Antibody variants against a Bacteroidota DNA repair methyltransferase

How can an antibody hold a surface where helices and loops mix greasy side chains, aromatic rings and exposed backbone? It has to fit the nonpolar parts closely while compensating any polar group it takes away from water. The target posing this problem is the constitutive methylated-DNA--protein-cysteine methyltransferase from Bacteroidota, and the binder is an antibody Fv.

Target sequence: MSNDLSSLYLKVWELTAQVPYGRVTTYGAIANAIGSKSSARFVGIALAHCYLAPFYVPAHRVVNRNGLLTGRHHFPGNQMQELLENEGIIVTDNQVKKFKELFWQDWNERQCK

Starting binder: VH: QVQLVQSGAEVKKPGSSVKVSCKASGGNFKNATIHWVRQAPGQGLEWMGGIILLIEYADYNQRFKGRVTITADESTSTAYMELSSLRSEDTAVYYCARHKRDQFTGTFESYWGQGTLVTVSS VL: DIVMTQTPLSLSVTPGQPASISCRSSQSLLQSNGLTYLHWYLQKPGQSPQLLIYFASNRASGVPDRFSGSGSGTDFTLKISRVEAEDVGVYYCMQDLQIPLTFGQGTKLEIK

Predicted starting complex, target first:
Amino acid sequence: MSNDLSSLYLKVWELTAQVPYGRVTTYGAIANAIGSKSSARFVGIALAHCYLAPFYVPAHRVVNRNGLLTGRHHFPGNQMQELLENEGIIVTDNQVKKFKELFWQDWNERQCK
Amino acid sequence: QVQLVQSGAEVKKPGSSVKVSCKASGGNFKNATIHWVRQAPGQGLEWMGGIILLIEYADYNQRFKGRVTITADESTSTAYMELSSLRSEDTAVYYCARHKRDQFTGTFESYWGQGTLVTVSS
Amino acid sequence: DIVMTQTPLSLSVTPGQPASISCRSSQSLLQSNGLTYLHWYLQKPGQSPQLLIYFASNRASGVPDRFSGSGSGTDFTLKISRVEAEDVGVYYCMQDLQIPLTFGQGTKLEIK
């Protein structure tokens, strides 16, 4: 049980760490990349604890399926939006503009199949 | 306020093992990492490994991989470090340290136990 | 592994005079989030290490303002504007950008 749980936390953190600067992904996309043992809700829980990861996790690059910053309450003040804006991503009313164009889910890009 | 209290000094023979405990009080036990750092007499600080308490995941300095095991027991708020196949070079003070790093707020906390002297002699 | 190199390894300072300790890393400790993963510790005689400066330039709670840190790439400096007798001990820089966490060799500060 605990080995399975720690593996899922680490997978969420590792997949999030691969999201490129200036791009975003979704909780659901990460869950799908992990497979049947994960869910969008679990991904949100794991990202709330990413400060524990032994490497940098750009949790601000993960938004919901509509591009909304639903995870913003885990950041101090307006920091989630500020981090995205520093990467050239426009955020209005807690929503990523041009979300479809910025959406990324290419976790096999660095590997030969 | 966070406090870490370690188990007492030990004298060990070469080839044996030692297990040092580190009991935490104050704060939330699982919201941090525990690190083990040793200091040989007159020498500097050497990181041995650490554990993410929330998920009980340990990672190790490759120099010690195979000889060091780091565990934790949430029910007693205690972390453990076990070093096996002891040699005279393992004579050192062993520290535990509780780190809480928040990369979003740019804050860092580091609290250390009092140290545990382990002497390895034939 | 990231190698941390301190200079000097030993200092003798007249009370009231400034002191400066350098730390150099074998690779940049600056992350894209704007933080520099370099921390300074003091180990007073007979005591455990205690945090002085975190993320290169922030004083830990209770640390006097005569201590300051700077640097953002591979070269870092800890300064003490006026050394006091209570400042004696060994100073270490430490990086936690990646595992293994690594320390400098230490700089022993003594009073002349």

All structures here are computer models, and the binding outcomes are predictions drawn from them, not measurements. The prefixes H: and L: mark the binder's heavy and light chains, and target residues have no prefix. Numbering runs sequentially along each chain and follows no antibody scheme. Each step makes one or more swaps in the parent, the best design up to that point.

1. Is H:I52F + H:L54V predicted to strengthen or weaken binding? To weaken it greatly. In the parent's CDR-H2, H:I52 rests on L52, while H:L54 lies against Y9, H49 and L52. The variant has no reliable pose. Both swaps keep nonpolar side chains, so shape may matter here, but the larger ring and the shorter valine cannot be judged separately. The parent stays.

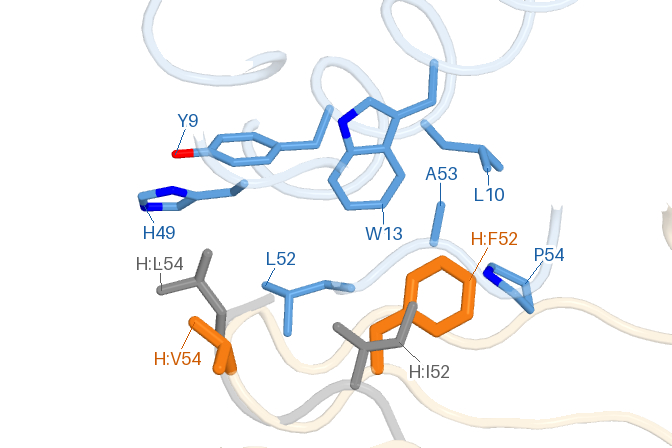
H:I52F + H:L54V near Y9, H49 and L52, with old side chains in gray, new ones in orange and target residues in blue. Each close-up shows one of several predicted models, with close polar atoms joined by dashes; some don't hold up in repeat predictions, and the text doesn't count them.

2. Tighter or looser binding after H:F104I? Neither, really, in the prediction. H:F104 in CDR-H3 contacts C50, F75 and L83, and its backbone hydrogen-bonds to Q79. Isoleucine keeps only C50 and F75, while H:Q103 gains a hydrogen bond to the F55 backbone. The gain may offset the losses, and the swap is not kept.

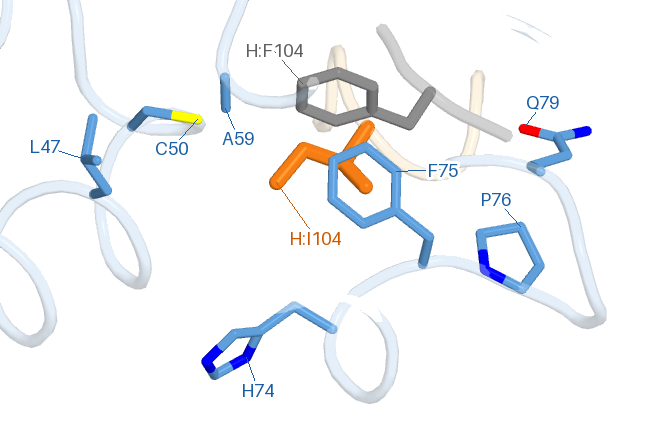
H:F104I with C50, F75 and Q79.

3. Would H:E56I make the binder better? Probably not; it looks worse. H:E56 in CDR-H2 has no steady contact with the target, and the variant cannot be placed with confidence, so contacts do not explain the decline. Perhaps a greasy, beta-branched side chain suits this part of the loop poorly. Glutamate remains.

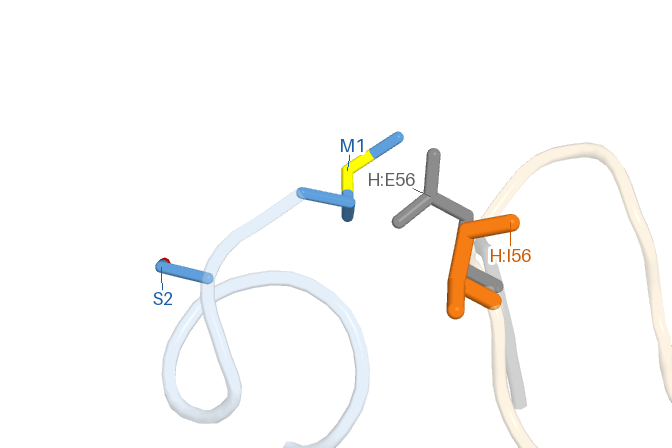
H:E56I with M1 and S2.

4. What does H:Q103K do to predicted affinity? It raises it sharply. Glutamine lies against Y56, whereas lysine contacts C50. H:R101 gains a hydrogen bond to the Y51 backbone, and the L:N33 backbone gains one to Y56. Meanwhile H:F104 gives up C50 and Q79, and H:T105 leaves P76. The long, flexible lysine may let CDR-H3 settle where the new hydrogen bonds outweigh those losses. This variant becomes the parent.

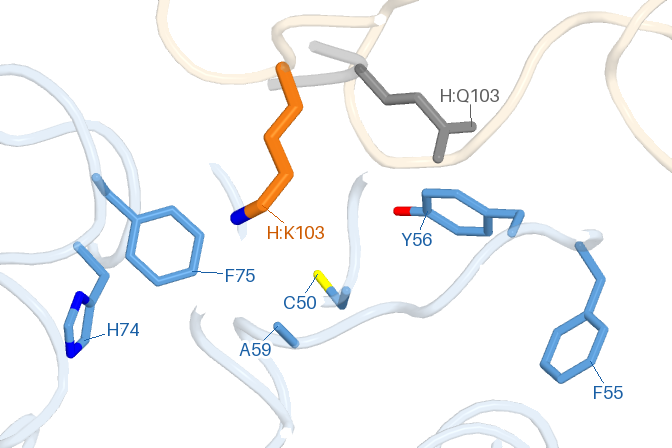
H:Q103K with C50, Y56 and H74.

5. Consider H:N31M + L:Q31L. Does it raise, lower or preserve modeled binding? It lowers it severely. H:N31 in CDR-H1 only grazes Y51 and L52, while L:Q31 in CDR-L1 sits against Y56. No dependable pose emerges for the variant. Both swaps replace an amide with a nonpolar group, possibly costing interactions with water or within the loops, and either could be responsible. Neither is kept.

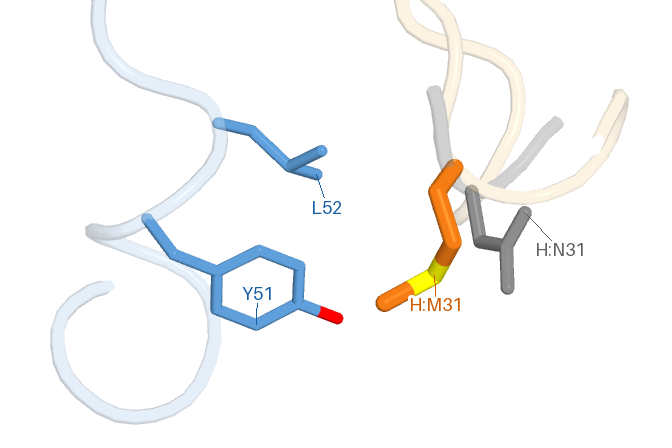
H:N31M with Y51 and L52.

6. Is H:I55E expected to strengthen or weaken binding? To weaken it by a wide margin. H:I55 nestles against S6, Y9 and W13 on one face of a helix, and the glutamate variant has no trustworthy placement. A likely reason is that a carboxylate pays heavily to shed water beside aromatic rings that offer no countercharge. The parent keeps isoleucine.

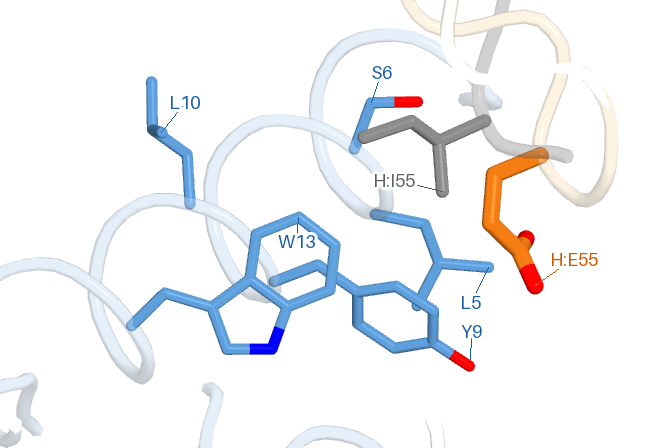
H:I55E with S6, Y9 and W13.

7. Would H:A32V + H:D102G make the binder better? Probably, yes. Valine only brushes L52, as alanine does. H:D102 has no steady partner, and its replacement lightly touches Y51. The clearer change is at H:F104, which regains C50, adds A59 and leaves P76. Glycine may free CDR-H3 to reseat that ring, or valine may improve internal packing, but their effects are not separated. Both pass into the new parent.

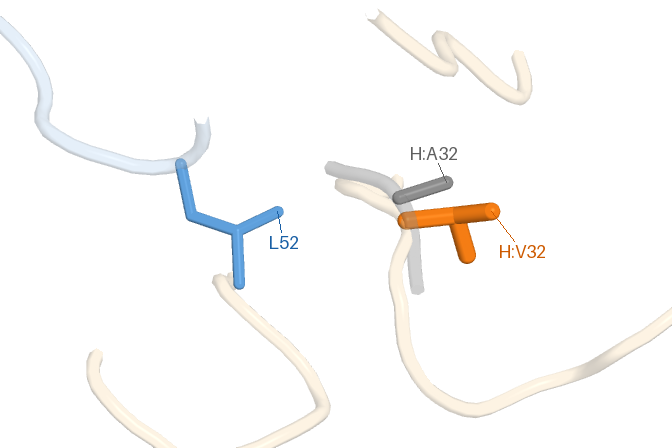
H:A32V with L52.

8. Tighter or looser binding after H:T33Y + H:F104Y? Neither; computed binding is about level. H:T33 skims L52, while tyrosine there leans on P54. H:F104 contacts C50, A59, H74 and F75, but its tyrosine replacement sits on P76. The pose shifts: H:I52 and H:Y57 reach W13, H:I55 trades S6 for H49, and H:L54 loses H49 and L52. One arrangement seems to substitute for another without net benefit, so the parent stands.

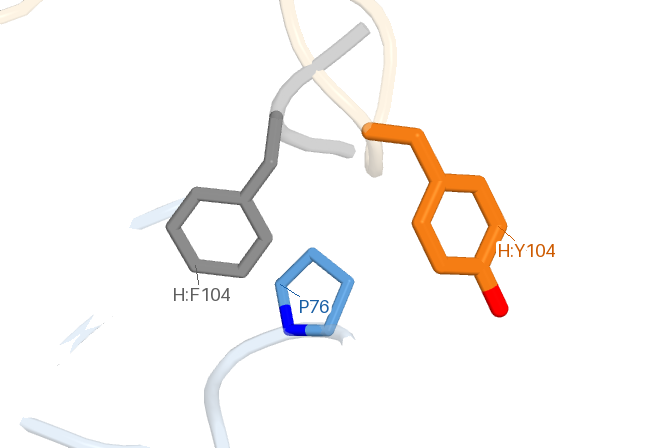
H:F104Y with P76, the old binder overlaid on the new pose.

9. What does H:R101V do to expected affinity? It reduces it drastically. The arginine hydrogen-bonds to the backbone of Y51 and A53, and with valine no convincing complex is found. Valine's side chain has neither the reach nor the donor groups to serve backbone carbonyls, which suggests that these bonds anchor CDR-H3. Arginine is retained.

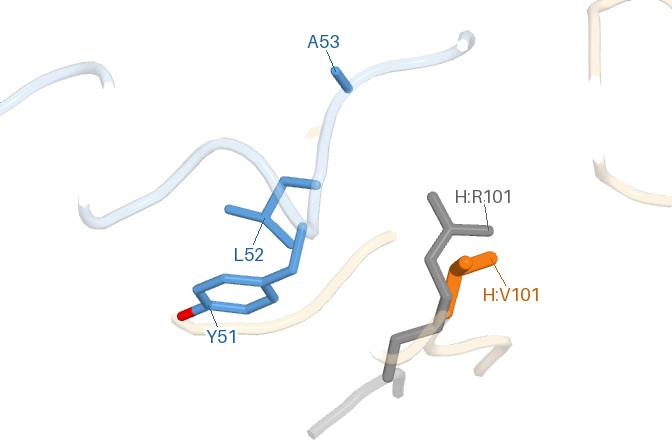
H:R101V with Y51, L52 and A53, the variant overlaid on the parent's pose.

10. Consider H:E56G. Does it raise, lower or preserve predicted binding? It preserves it. Neither residue holds a steady target contact in this comparison. Since the acidic side chain appears dispensable, the decline in step 3 more likely reflects adding isoleucine than removing charge, although the parents differ. The swap is set aside.

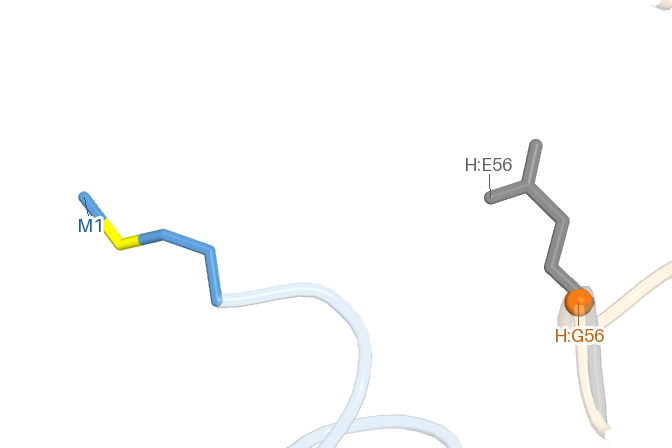
H:E56G with M1.

11. Is L:I99W predicted to strengthen or weaken binding? To strengthen it. At this CDR-L3 position, both residues rest on P54 and form a backbone-to-backbone hydrogen bond with it. The new contacts arise elsewhere: L:Q98 meets F55, H:R101 lies against Y51, and H:F104 reaches A48. Aromatic rings pair well with proline, and the broad indole may help seat the surrounding loops. This variant becomes the parent.

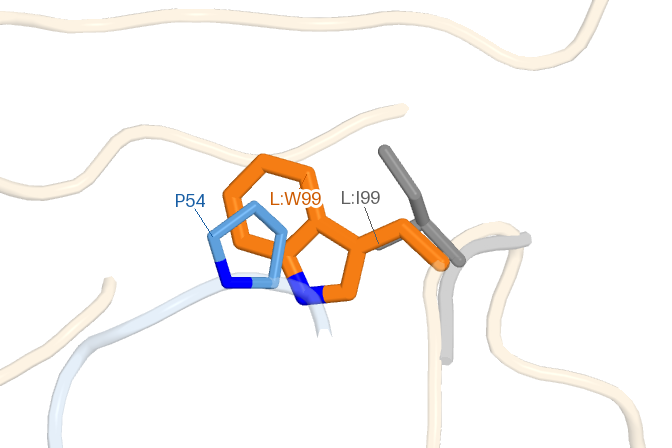
L:I99W with P54.

12. Tighter or looser binding after L:S32F + L:W99V? Far looser, by prediction. In the parent, L:S32 hydrogen-bonds to Y56 and R61, and L:W99 covers P54. The variant's pose is too uncertain to read. Phenylalanine could crowd a polar spot, and valine could cover the proline poorly, but the pair does not show which matters more. Both are dropped.

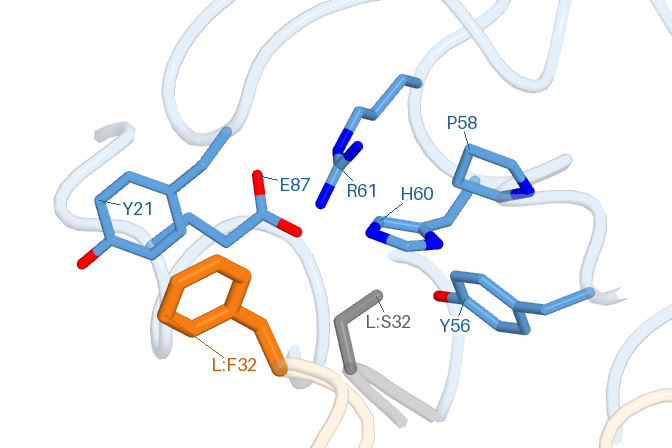
L:S32F with Y56, P58 and R61.

13. Would L:L97V make the binder better? Probably not; it looks unchanged. Leucine makes only glancing contact with P54, F55 and Y56. Valine forms a backbone-to-backbone hydrogen bond with Y56, and L:S32 settles against that tyrosine, but H:R101 loses its packing on Y51. The exchange appears even, and leucine stays.

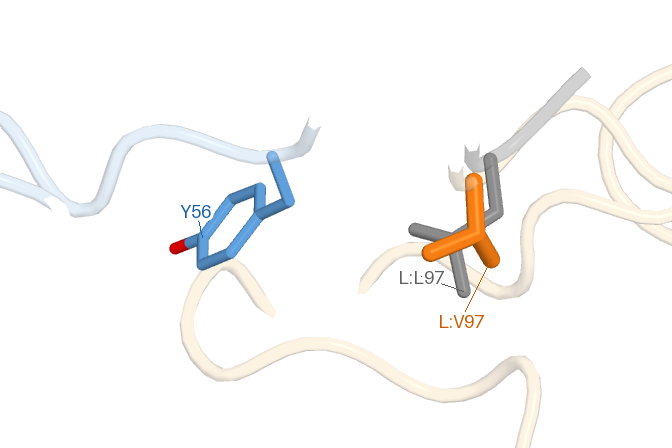
L:L97V with Y56.

14. What does H:I55L + L:Y37I do to modeled affinity? It reduces it. Leucine keeps the contacts of H:I55 with S6, Y9 and W13, while the light-chain swap ends a faint contact with Y56. L:N33 picks up L83 but loses its backbone hydrogen bond to Y56, and H:R101 loses both its hydrogen bond and its packing with Y51. The changes around Y56 cast suspicion on L:Y37I, though this step does not isolate it. The parent is unchanged.

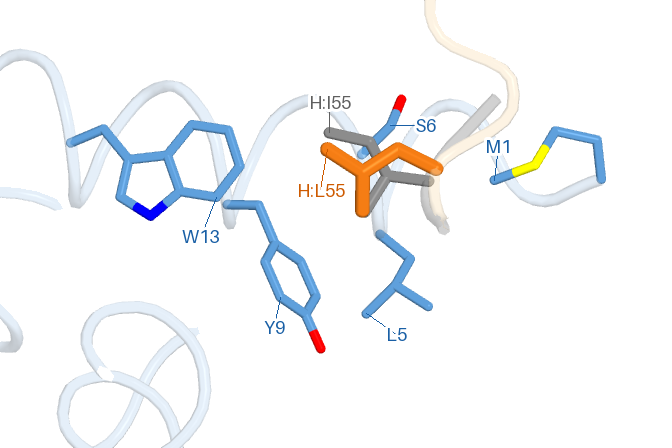
H:I55L with S6, Y9 and W13.

15. Consider L:L97I + L:W99I. Does it raise, lower or preserve computed binding? It lowers it steeply. Of leucine's light contacts, L:I97 retains only F55. L:I99 merely grazes P54, without the backbone hydrogen bond that tryptophan makes. H:R101 also lets go of Y51, and H:K103 of A48. Earlier parents hold P54 with L:I99, so the damage may come from the two swaps acting together on CDR-L3. Neither is carried forward.

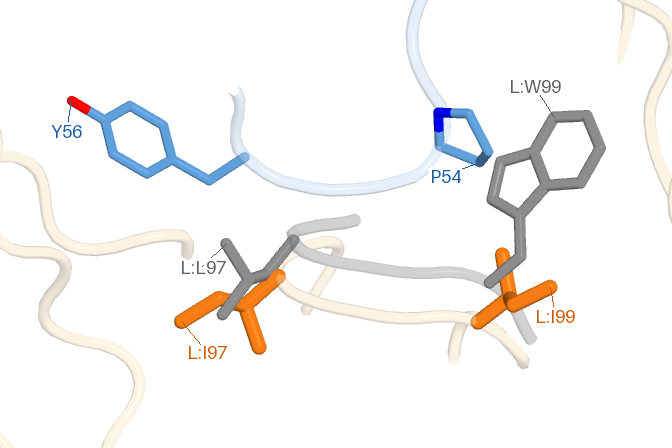
L:L97I + L:W99I with P54 and Y56.

16. Is L:S32A expected to strengthen or weaken binding? Neither; predicted binding stays about the same. Alanine gives up serine's hydrogen bonds to Y56 and R61 and rests against Y56 instead, while H:F104 loses A48. The hydroxyl thus seems optional, perhaps because its bonds do little more than replace bonds to water. Any harm from L:S32F in step 12 is more plausibly due to bulk. Serine stays.

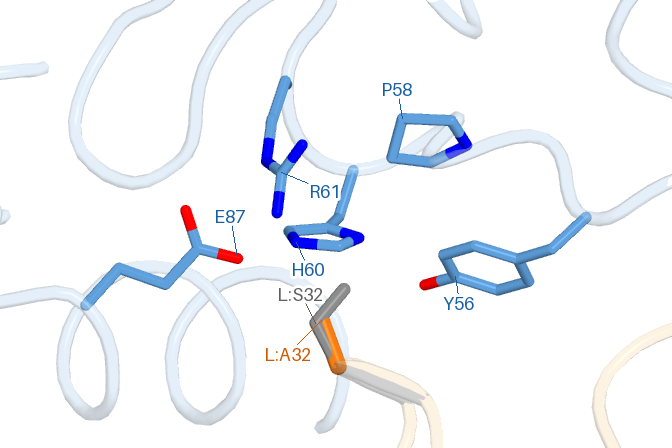
L:S32A with Y56, P58 and R61.

17. Tighter or looser binding after H:I55L alone? Neither, really, in the model. Leucine meets S6, Y9 and W13 just as isoleucine does, so this helix face appears to accept either nonpolar shape. That points to L:Y37I, alone or in combination, as the source of the loss in step 14. The parent is retained.

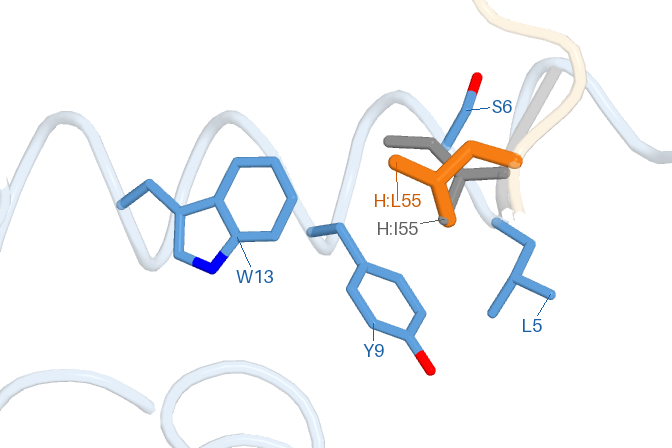
H:I55L with S6, Y9 and W13.

The best design of the series is the parent established in step 11. It carries H:A32V + H:D102G + H:Q103K + L:I99W, has a confidently modeled interface, and is predicted to bind far better than the starting design.

Final binder: VH: QVQLVQSGAEVKKPGSSVKVSCKASGGNFKNVTIHWVRQAPGQGLEWMGGIILLIEYADYNQRFKGRVTITADESTSTAYMELSSLRSEDTAVYYCARHKRGKFTGTFESYWGQGTLVTVSS VL: DIVMTQTPLSLSVTPGQPASISCRSSQSLLQSNGLTYLHWYLQKPGQSPQLLIYFASNRASGVPDRFSGSGSGTDFTLKISRVEAEDVGVYYCMQDLQWPLTFGQGTKLEIK

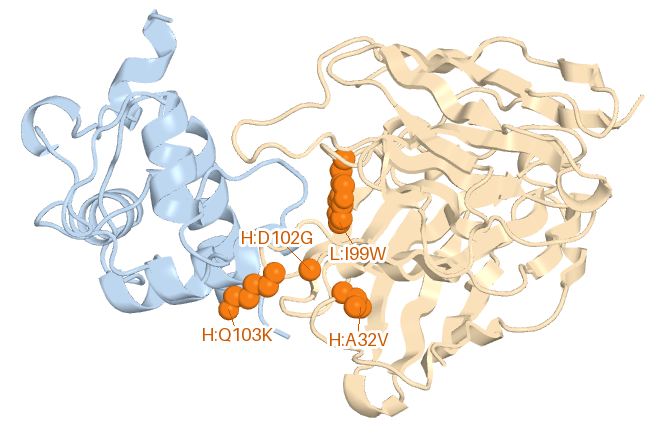
The whole final complex, with the target in pale blue, the binder in pale orange and the side chains that differ from the start as orange spheres.

In CDR-H2, the predictions favor nonpolar side chains against the target's helices: H:I52 and H:L54 around L52, H:Y57 on L10, and isoleucine or leucine at H:55 against S6, Y9 and W13.

In CDR-H3, they favor arginine at H:101 to reach the Y51 backbone, and lysine over glutamine at H:103, where it ends up against A48, Y51 and H74. H:F104 occupies the patch around C50, A59 and F75, although isoleucine and tyrosine each do about as well in the parents tested. H:G102 and H:V32 are supported only as a pair.

In the light chain, they favor tryptophan at L:99 over P54, with the backbone hydrogen bond intact. L:Q31, a small residue at L:32, and L:N33 gather around Y56.

The predictions argue against an acidic side chain at H:55, isoleucine at H:56 and a short nonpolar residue at H:101. With less certainty about the individual swaps, they also discourage resizing H:52 and H:54 together, making H:31 and L:31 both nonpolar, replacing L:Y37 with isoleucine, and giving up L:W99 while adding bulk at L:32 or beta-branching at L:97.